Tuning a nanobody against a bacterial NUDIX hydrolase

The surface this nanobody covers on its target, a NUDIX hydrolase from Pseudomonadota, takes in the end of a helix near the C-terminus, the loop after it, neighbouring strands and an acidic turn. Hydrophobic side chains make up much of the patch, with charged ones among them. Every structure and binding effect here is computed, and only experiments could confirm them.

Target sequence: MHYQNPRNVVGVLPVLDDRILLCRRAIEPRYDKWTLPAGFMELGETTAQGAMRETQEEAGAQIELGPLYTVIDVPHAEQVHFFYLAKVLSEELYPGPESLEAAFFHLDDIPWTELAFRTIVTTLEHYIADLKTGVFPVHHYDIPVPFPKH

Starting nanobody: QVQLQESGGGLVQAGGSLRLSCTASGRTFDILAMGWFRQAPGKEREFVATVLWKRGRTDYADSVKGRFTISRDNAKNTVYLQMNSLKPEDTAVYYCAAIVLFGSNKLRAYRYWGQGTQVTVSS

The two are predicted to dock like this:
């Protein structure tokens, strides 16, 4: 069997009232940029189990997992990204070795230009838009091929 | 678990003003946001304005920006919609909504509705 499958990235959008939890990356790619807690799914776990594990590893946050929220095809990166909504249960954070920092951001203070990945940007954009309507469906879409930079 | 009671609708001439109120009762500590939607006859219900409950971030539909202002009084569990420079196109039933992301069923988001209040803008 010679299949090469896309890799699954699993993570959470952790919510505490009108704040969200971000981690500042301590590893490449996108060192020093902000991301949602996320990482590669491991064999033997569900997407939900992986999302919770990555949150603990990267932020040490106490969460209650909510529904699946975004499913994002990233064909150029050979990945699919899965983000769950999650309720943060405590303000205590214990960032792990892959995070320089973990912090809560009010929605008005999200560091848009310092976010590590397009999948993080679009997930947060959907969340802010869905707050207007009060409806939080699963959003399934793909990321367009990025334009070349200089 | 959240009940919403609206007031303040009525008949007003174009260019006039109205102020809508909506008071929440029940399990209000889980409210993330409150807002207003409207439905004109033969049209779908549309977003008008929202306010986040704790820090007061507001958002508006493009059609009402600059004319409508949403505000809140957390002590009274009340949200207000000040509607200025009203146009006949603003005629609709206005519905209060409360958004609870992780209510009693922590796996689901909920949106609670009021019964609606009629706003009629005559030309």
């Amino acid at each position: 069997m010679h299949y090469q499958n896309p890799r699954n990235v699993v993570g959470v959008l952790p919510v505490l009232d009108d704040r969200i939890l971000l981690c500042r990356r301590a590893i490449e790619p996108r060192y020093d940029k902000w991301t949602l807690p996320a990482g590669f799914m491991e064999l033997g776990e569900t997407t939900a189990q992986g999302a919770m594990r990555e949150t603990q590893e990267e932020a040490g946050a106490q969460i209650e997992l909510g529904p699946l929220y975004t499913v994002i095809d990233v064909p150029h990166a050979e990945q699919v990204h899965f983000f769950y909504l999650a309720k943060v249960l405590s303000e205590e954070l214990y960032p792990g070795p892959e995070s320089l920092e973990a912090a809560f951001f009010h929605l008005d203070d999200i560091p848009w230009t310092e976010l590590a990945f397009r999948t993080i940007v679009t997930t947060l954009e959907h969340y802010i838009a869905d707050l207007k309507t009060g409806v939080f469906p699963v959003h399934h879409y793909d990321i367009p091929v990025p334009f070349p930079k200089h | 678990q959240v009940q919403l009671q609206e007031s303040g609708g009525g008949l007003v001439q174009a260019g006039g003003s109205l102020r809508l109120s909506c008071t929440a009762s029940g399990r209000t500590f889980d409210i993330l946001a409150m807002g207003w939607f409207r439905q004109a006859p033969g049209k779908e219900r549309e977003f008008v304005a929202t306010v986040l409950w704790k820090r007061g971030r507001t958002d508006y539909a493009d059609s009402v920006k600059g004319r409508f202002t949403i505000s809140r009084d957390n002590a009274k569990n009340t949200v207000y919609l000040q509607m200025n420079s009203l146009k006949p196109e603003d005629t609709a039933v206005y519905y209060c909504a409360a958004i609870v992301l992780f209510g009693s069923n922590k796996l689901r988001a909920y949106r609670y509705w009021g019964q609606g209040t009629q706003v009629t803008v005559s030309s």

Numbering runs sequentially along each chain, with no antibody scheme applied. At the start, the binder's CDR3 lies across the target's strands and the loop containing Phe136, while CDR1 and CDR2 reach target Asp17, Asp18 and Leu131. Framework Phe37 and Phe47 rest against target Thr133 and Lys132, respectively. All mutations are in the binder, and each variant is built on and compared with the best design so far, the incumbent.

1. Bearing Leu101→Tyr and Phe102→Asp, the binder is predicted to bind far less strongly, and no reliable complex emerges. In the incumbent, Leu101 sits against target Val15, Tyr127 and Phe136, and Phe102 covers target Leu85, Ala86 and Lys87. Tyrosine may crowd the first spot, while aspartate trades a broad hydrophobic ring for a charge that is costly to bury. Either could be responsible.

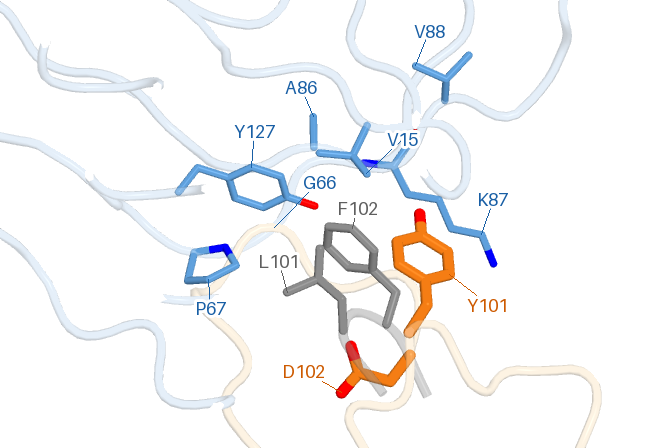
Leu101→Tyr and Phe102→Asp overlaid on the earlier pose near target Val15, Lys87 and Tyr127, with old side chains gray, new ones orange and target residues blue. These views use one predicted model apiece and draw its polar contacts as dashes; some don't hold up in repeat predictions, and the text doesn't count them.

2. For this binder, Thr50→Asp, Lys54→Val, Phe102→Ser and Arg111→Lys are expected to hinder binding severely. The variant has no trustworthy pose, so only the old contacts can guide us. Valine cannot keep Lys54's salt bridge to target Asp17, serine is too small to replace the Phe102 ring, and lysine may miss Arg111's hydrogen bond to the backbone of target Thr133. Thr50 only grazes target Leu131 and Lys132, leaving less to lose there.

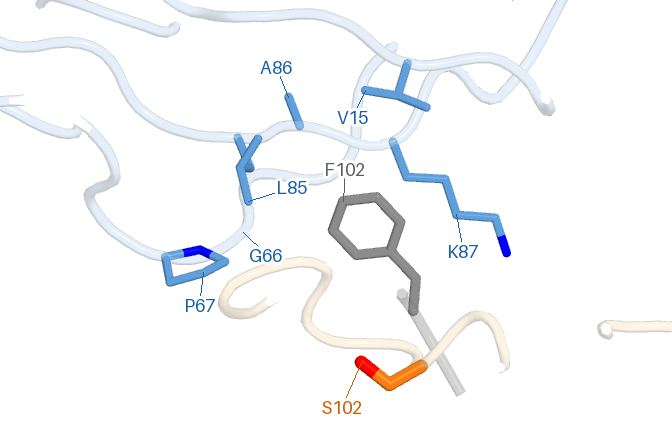
Phe102→Ser placed on the earlier pose beside target Leu85, Ala86 and Lys87.

3. Arg55→Asn, Ile99→Gly, Phe102→Tyr and Ala109→Pro in the binder: likely a much poorer binder than the incumbent. The prediction cannot place it with confidence. In the incumbent, Arg55 touches target Asp18 and hydrogen-bonds to His106, Ile99 leans on target Gly134, and Ala109 meets target Phe136. Glycine removes a side chain and loosens CDR3, and tyrosine brings a hydroxyl to a largely nonpolar contact. Both are plausible costs, but the four mutations cannot be separated.

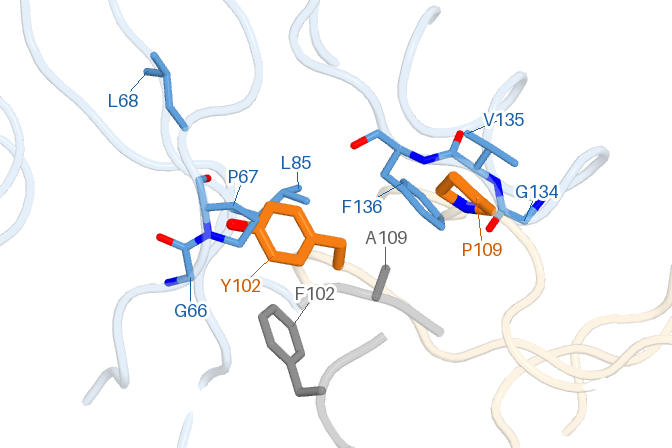
Phe102→Tyr and Ala109→Pro on the earlier pose, with target Pro67, Leu85 and Phe136.

4. Next come Arg55→Ser and Ala109→Pro. Predicted verdict: a large gain, and both carry forward. Ser55 gives up arginine's contact with target His106 and hydrogen-bonds to Asp18 through both backbone and side-chain interactions. Pro109 keeps target Phe136 and adds Pro67. Nearby, binder Leu52 now touches target Asp18, and binder Arg57 settles against target Leu107 and Asp108. My reading is that the small serine lets CDR2 sit closer while proline firms up CDR3, though neither is tested alone. Proline evidently does not doom a design, so it is unlikely to explain variant 3 by itself.

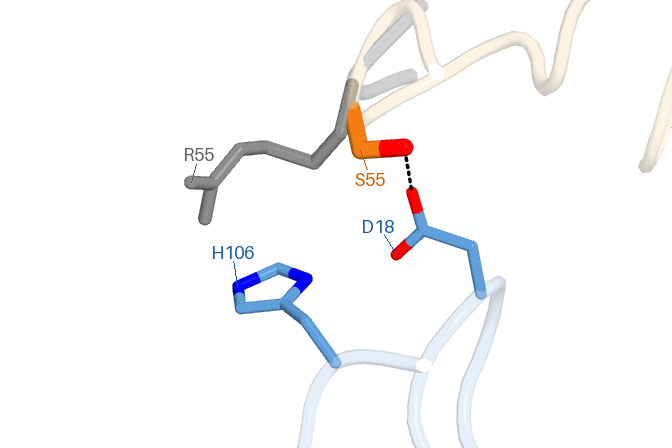
Arg55→Ser with target Asp18 and His106.

5. With Thr50→Met, Asp59→Gln, Leu101→Val and Arg108→Trp, affinity is estimated to be far lower than the incumbent's. No dependable binding mode is found. Thr50 and Asp59 both meet target Lys132 in the incumbent, Asp59 through a salt bridge that neutral glutamine cannot make. Valine stays hydrophobic but may be too short to reach Leu101's three partners, and tryptophan puts a bulky ring where Arg108 rests on target Pro67.

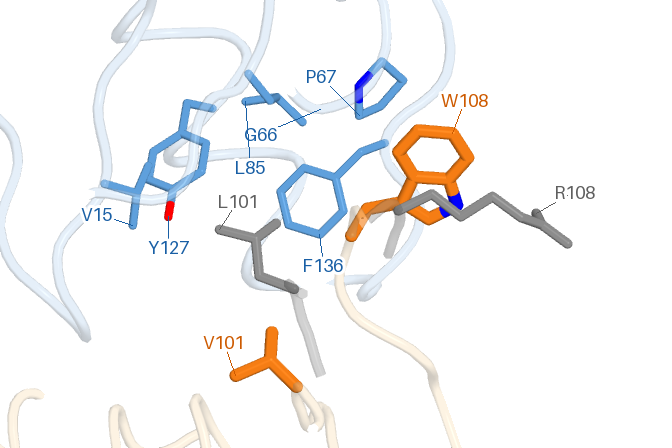
Arg108→Trp and Leu101→Val on the earlier pose, among target Val15, Pro67, Tyr127 and Phe136.

6. Carrying Leu32→Ile and Ile99→Val, the binder is modelled as binding much less strongly. Leu32 spans target Asp17, Asp18 and Leu131, whereas Ile32 keeps only Leu131. Val99 still touches target Gly134. The pose shifts, pulling binder Arg57 out of its packing with target Leu107 and Asp108, and binder Arg108 off target Pro67. Both mutations look conservative, but isoleucine branches nearer the backbone than leucine and valine is a carbon shorter than isoleucine. Shape seems to matter as well as hydrophobicity.

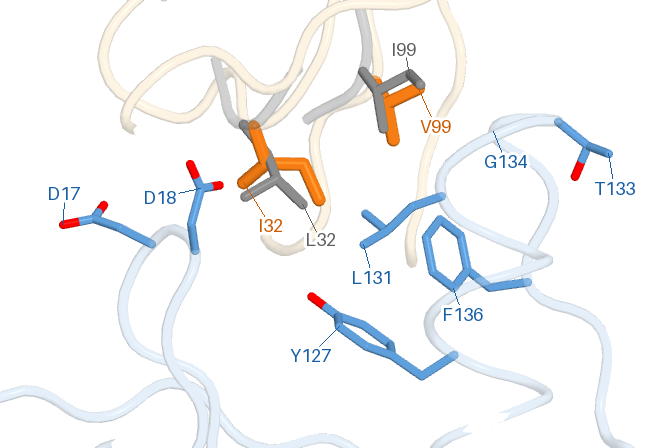
Ile99→Val and Leu32→Ile near target Asp17, Asp18, Leu131 and Gly134.

7. Together, Leu32→Arg and Asp59→Gln are predicted to hinder binding badly, leaving no credible pose. Arginine might seem a good match for target Asp17 and Asp18, but Leu32 also lies against target Leu131, where a long charged side chain probably fits poorly. Gln59 again forfeits the salt bridge to target Lys132, which could also contribute.

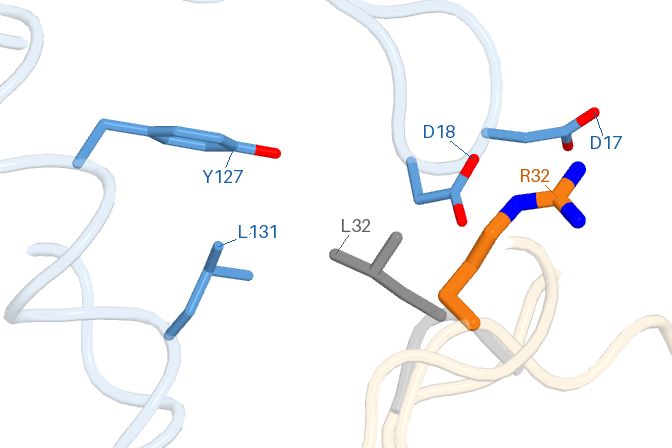
Leu32→Arg overlaid on the earlier pose beside target Asp17, Asp18 and Leu131.

8. Leu32→Phe with Arg111→Tyr: likely far weaker than the incumbent in the prediction, with no settled position on the target. Phenylalanine keeps position 32 hydrophobic but may be too wide for the space by target Leu131. Arg111 hydrogen-bonds to the backbone of target Thr133 and lies along Gly134 and Val135. Arginine is well suited to the free carbonyls at a helix end, and a rigid tyrosine may not reach them in the same way.

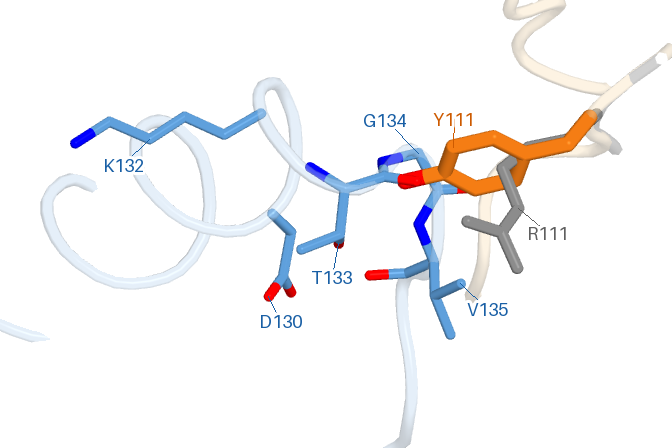
Arg111→Tyr on the earlier pose, next to target Thr133, Gly134 and Val135.

9. This variant pairs Leu32→Lys with Ile99→Val. Computed verdict: a heavy loss, with no convincing complex. Variant 6 has the same Val99 and still finds a pose, so lysine seems more disruptive than isoleucine at position 32. As with arginine, any attraction to the target's aspartates apparently fails to make up for replacing leucine beside target Leu131.

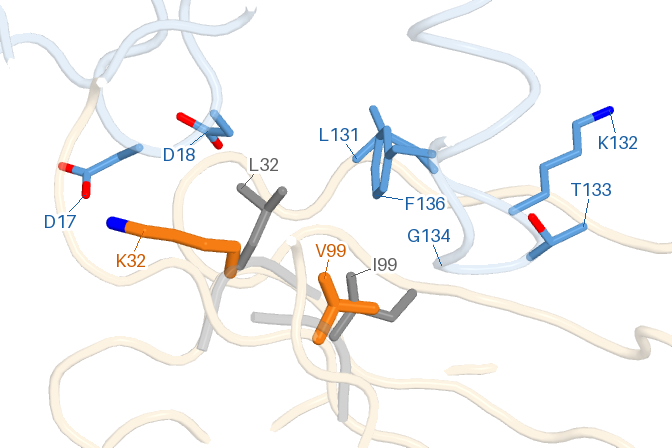
Ile99→Val and Leu32→Lys placed on the earlier pose near target Asp17, Asp18, Leu131 and Gly134.

10. The Asn105→Arg, Lys106→Ser variant's affinity is estimated to be higher than the incumbent's, and it takes over. Neither position holds a steady contact with the target before or after. Elsewhere, binder Phe102 gains target Val15, while binder Leu32 loses target Asp17 and binder Arg108 slips from target Pro67. A small adjustment of CDR3 is possible, but the contacts do not really explain the gain.

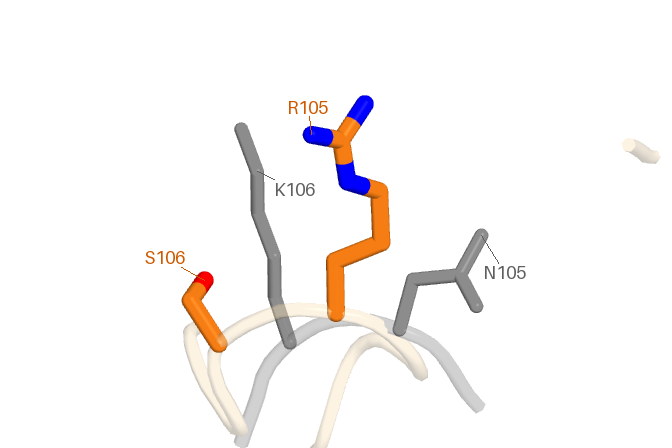
Asn105→Arg and Lys106→Ser, with no target residue near enough to draw.

11. Bearing Thr50→Tyr, Val100→Glu, Arg108→Lys and Tyr110→Arg, the binder is expected to bind more strongly, and all four are kept. Tyr50 covers target Leu131 as well as Lys132, where threonine meets only the latter. Positions 100 and 110 have no lasting target contact, and position 108 just brushes target Pro67 either way. Binder Ile99 picks up target Phe136, and binder Asp59 stops packing against target Lys132 but retains the salt bridge. The tyrosine is the most visible change, which does not establish it as the cause.

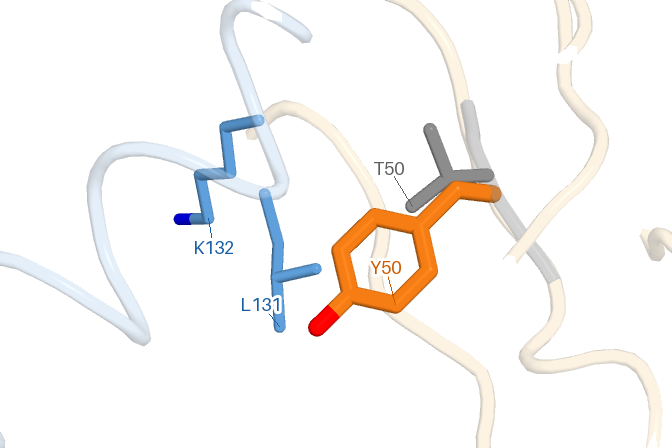
Thr50→Tyr with target Leu131 and Lys132.

12. For this binder, Asp59→Tyr and Leu101→Gln are computed to hinder binding greatly, and the pose becomes unreliable. Tyrosine removes the charge that pairs with target Lys132. Glutamine is close to leucine in size but puts a polar amide among target Val15, Tyr127 and Phe136, where it would probably lack hydrogen-bond partners.

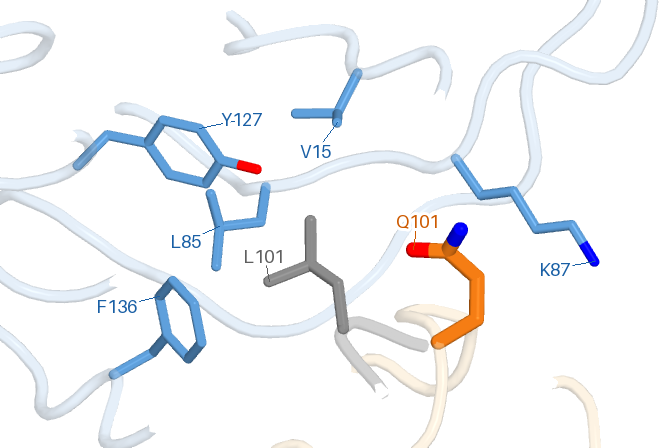
Leu101→Gln among target Val15, Tyr127 and Phe136.

13. Leu32→Trp, Ser55→Arg, Ile99→Leu and Leu101→Pro in the binder: likely much poorer than the incumbent, with no well-defined complex predicted. Tryptophan is very large for Leu32's place against target Asp18 and Leu131, and restoring arginine removes the Ser55 hydroxyl beside Asp18. Leucine reshapes Ile99's contact with target Gly134 and Phe136, while proline shortens the side chain at 101 and constrains the loop. Any of these might contribute.

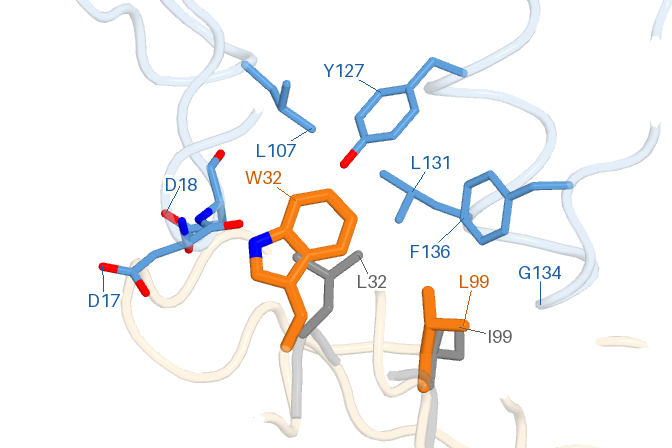
Leu32→Trp and Ile99→Leu on the earlier pose, with target Asp18, Leu131, Gly134 and Phe136.

14. Here the mutations are Asp30→Glu, Tyr50→Asn, Ile99→Met and Arg111→Ala. Modelled verdict: a large loss. Glu30 forms a salt bridge with target Lys87, which Asp30 hardly reaches, and binder Lys54 gains one with target Asp17. Met99 keeps target Gly134 and Phe136. Asn50 swaps tyrosine's packing for a hydrogen bond to the backbone of target Leu131. Ala111 loses both the hydrogen bond to target Thr133 and the contact with Gly134, making it my main suspect. The extra salt bridges do not rescue the variant, perhaps because exposed charges are already well solvated.

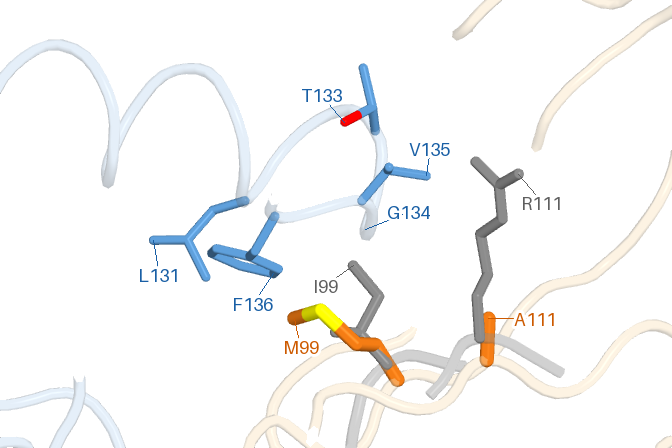
Ile99→Met and Arg111→Ala near target Thr133, Gly134 and Phe136.

15. With Tyr50→Thr and Gly103→Ala, affinity is estimated to be close to that of the incumbent, which stays. Thr50 only skims target Leu131 and Lys132, and position 103 makes no steady contact with either side chain. Binder Asp59 packs against target Lys132 again, while binder Arg57 loses its packing on target Asp108 and binder Ile99 loses target Phe136. Unless Ala103 compensates, the tyrosine adds little, which cautions against crediting it for variant 11.

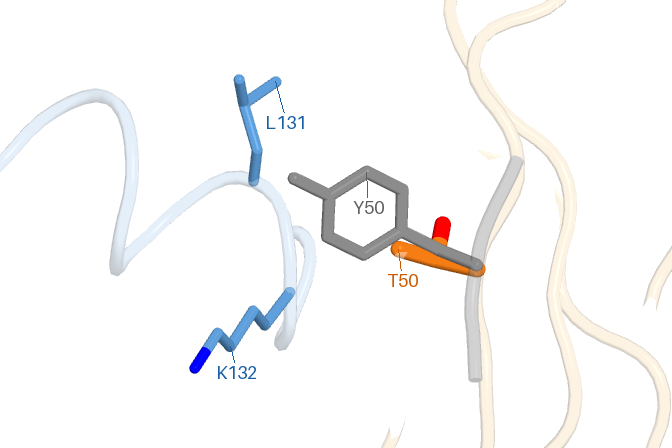
Tyr50→Thr beside target Leu131 and Lys132.

The best design overall is variant 11, with a confidently modelled interface and much better predicted binding than the start. It carries Thr50→Tyr, Arg55→Ser, Val100→Glu, Asn105→Arg, Lys106→Ser, Arg108→Lys, Ala109→Pro and Tyr110→Arg.

Final nanobody: QVQLQESGGGLVQAGGSLRLSCTASGRTFDILAMGWFRQAPGKEREFVAYVLWKSGRTDYADSVKGRFTISRDNAKNTVYLQMNSLKPEDTAVYYCAAIELFGSRSLKPRRYWGQGTQVTVSS

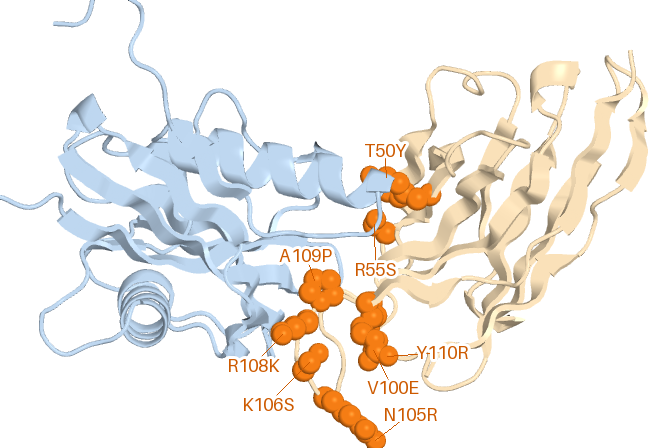
The whole final complex, with the target pale blue, the binder pale orange and side chains that differ from the start as orange spheres.

So what does this target want? The predictions favor hydrophobic side chains of particular shapes: binder Leu101 against target Val15, Tyr127 and Phe136, Phe102 over target Val15 and Leu85 to Lys87, Leu32 against target Leu131, and Ile99 on target Gly134 and Phe136. Every variant altering one of these fares far worse, although always with other mutations present, so their individual importance is an inference.

Around that core, the predictions favor binder Arg111 donating a hydrogen bond to the backbone of target Thr133, an acidic Asp59 opposite target Lys132, and a basic Arg57 opposite target Asp108. The largest predicted gain pairs a small hydrogen-bonding Ser55 at target Asp18 with Pro109 against target Phe136. Position 50 accepts threonine or tyrosine, and the CDR3 positions with little target contact offer the most room for change. Avoid putting charge or polarity into the hydrophobic contacts, assuming that one aliphatic residue can stand in for another, or giving up established contacts for new salt bridges at the edge.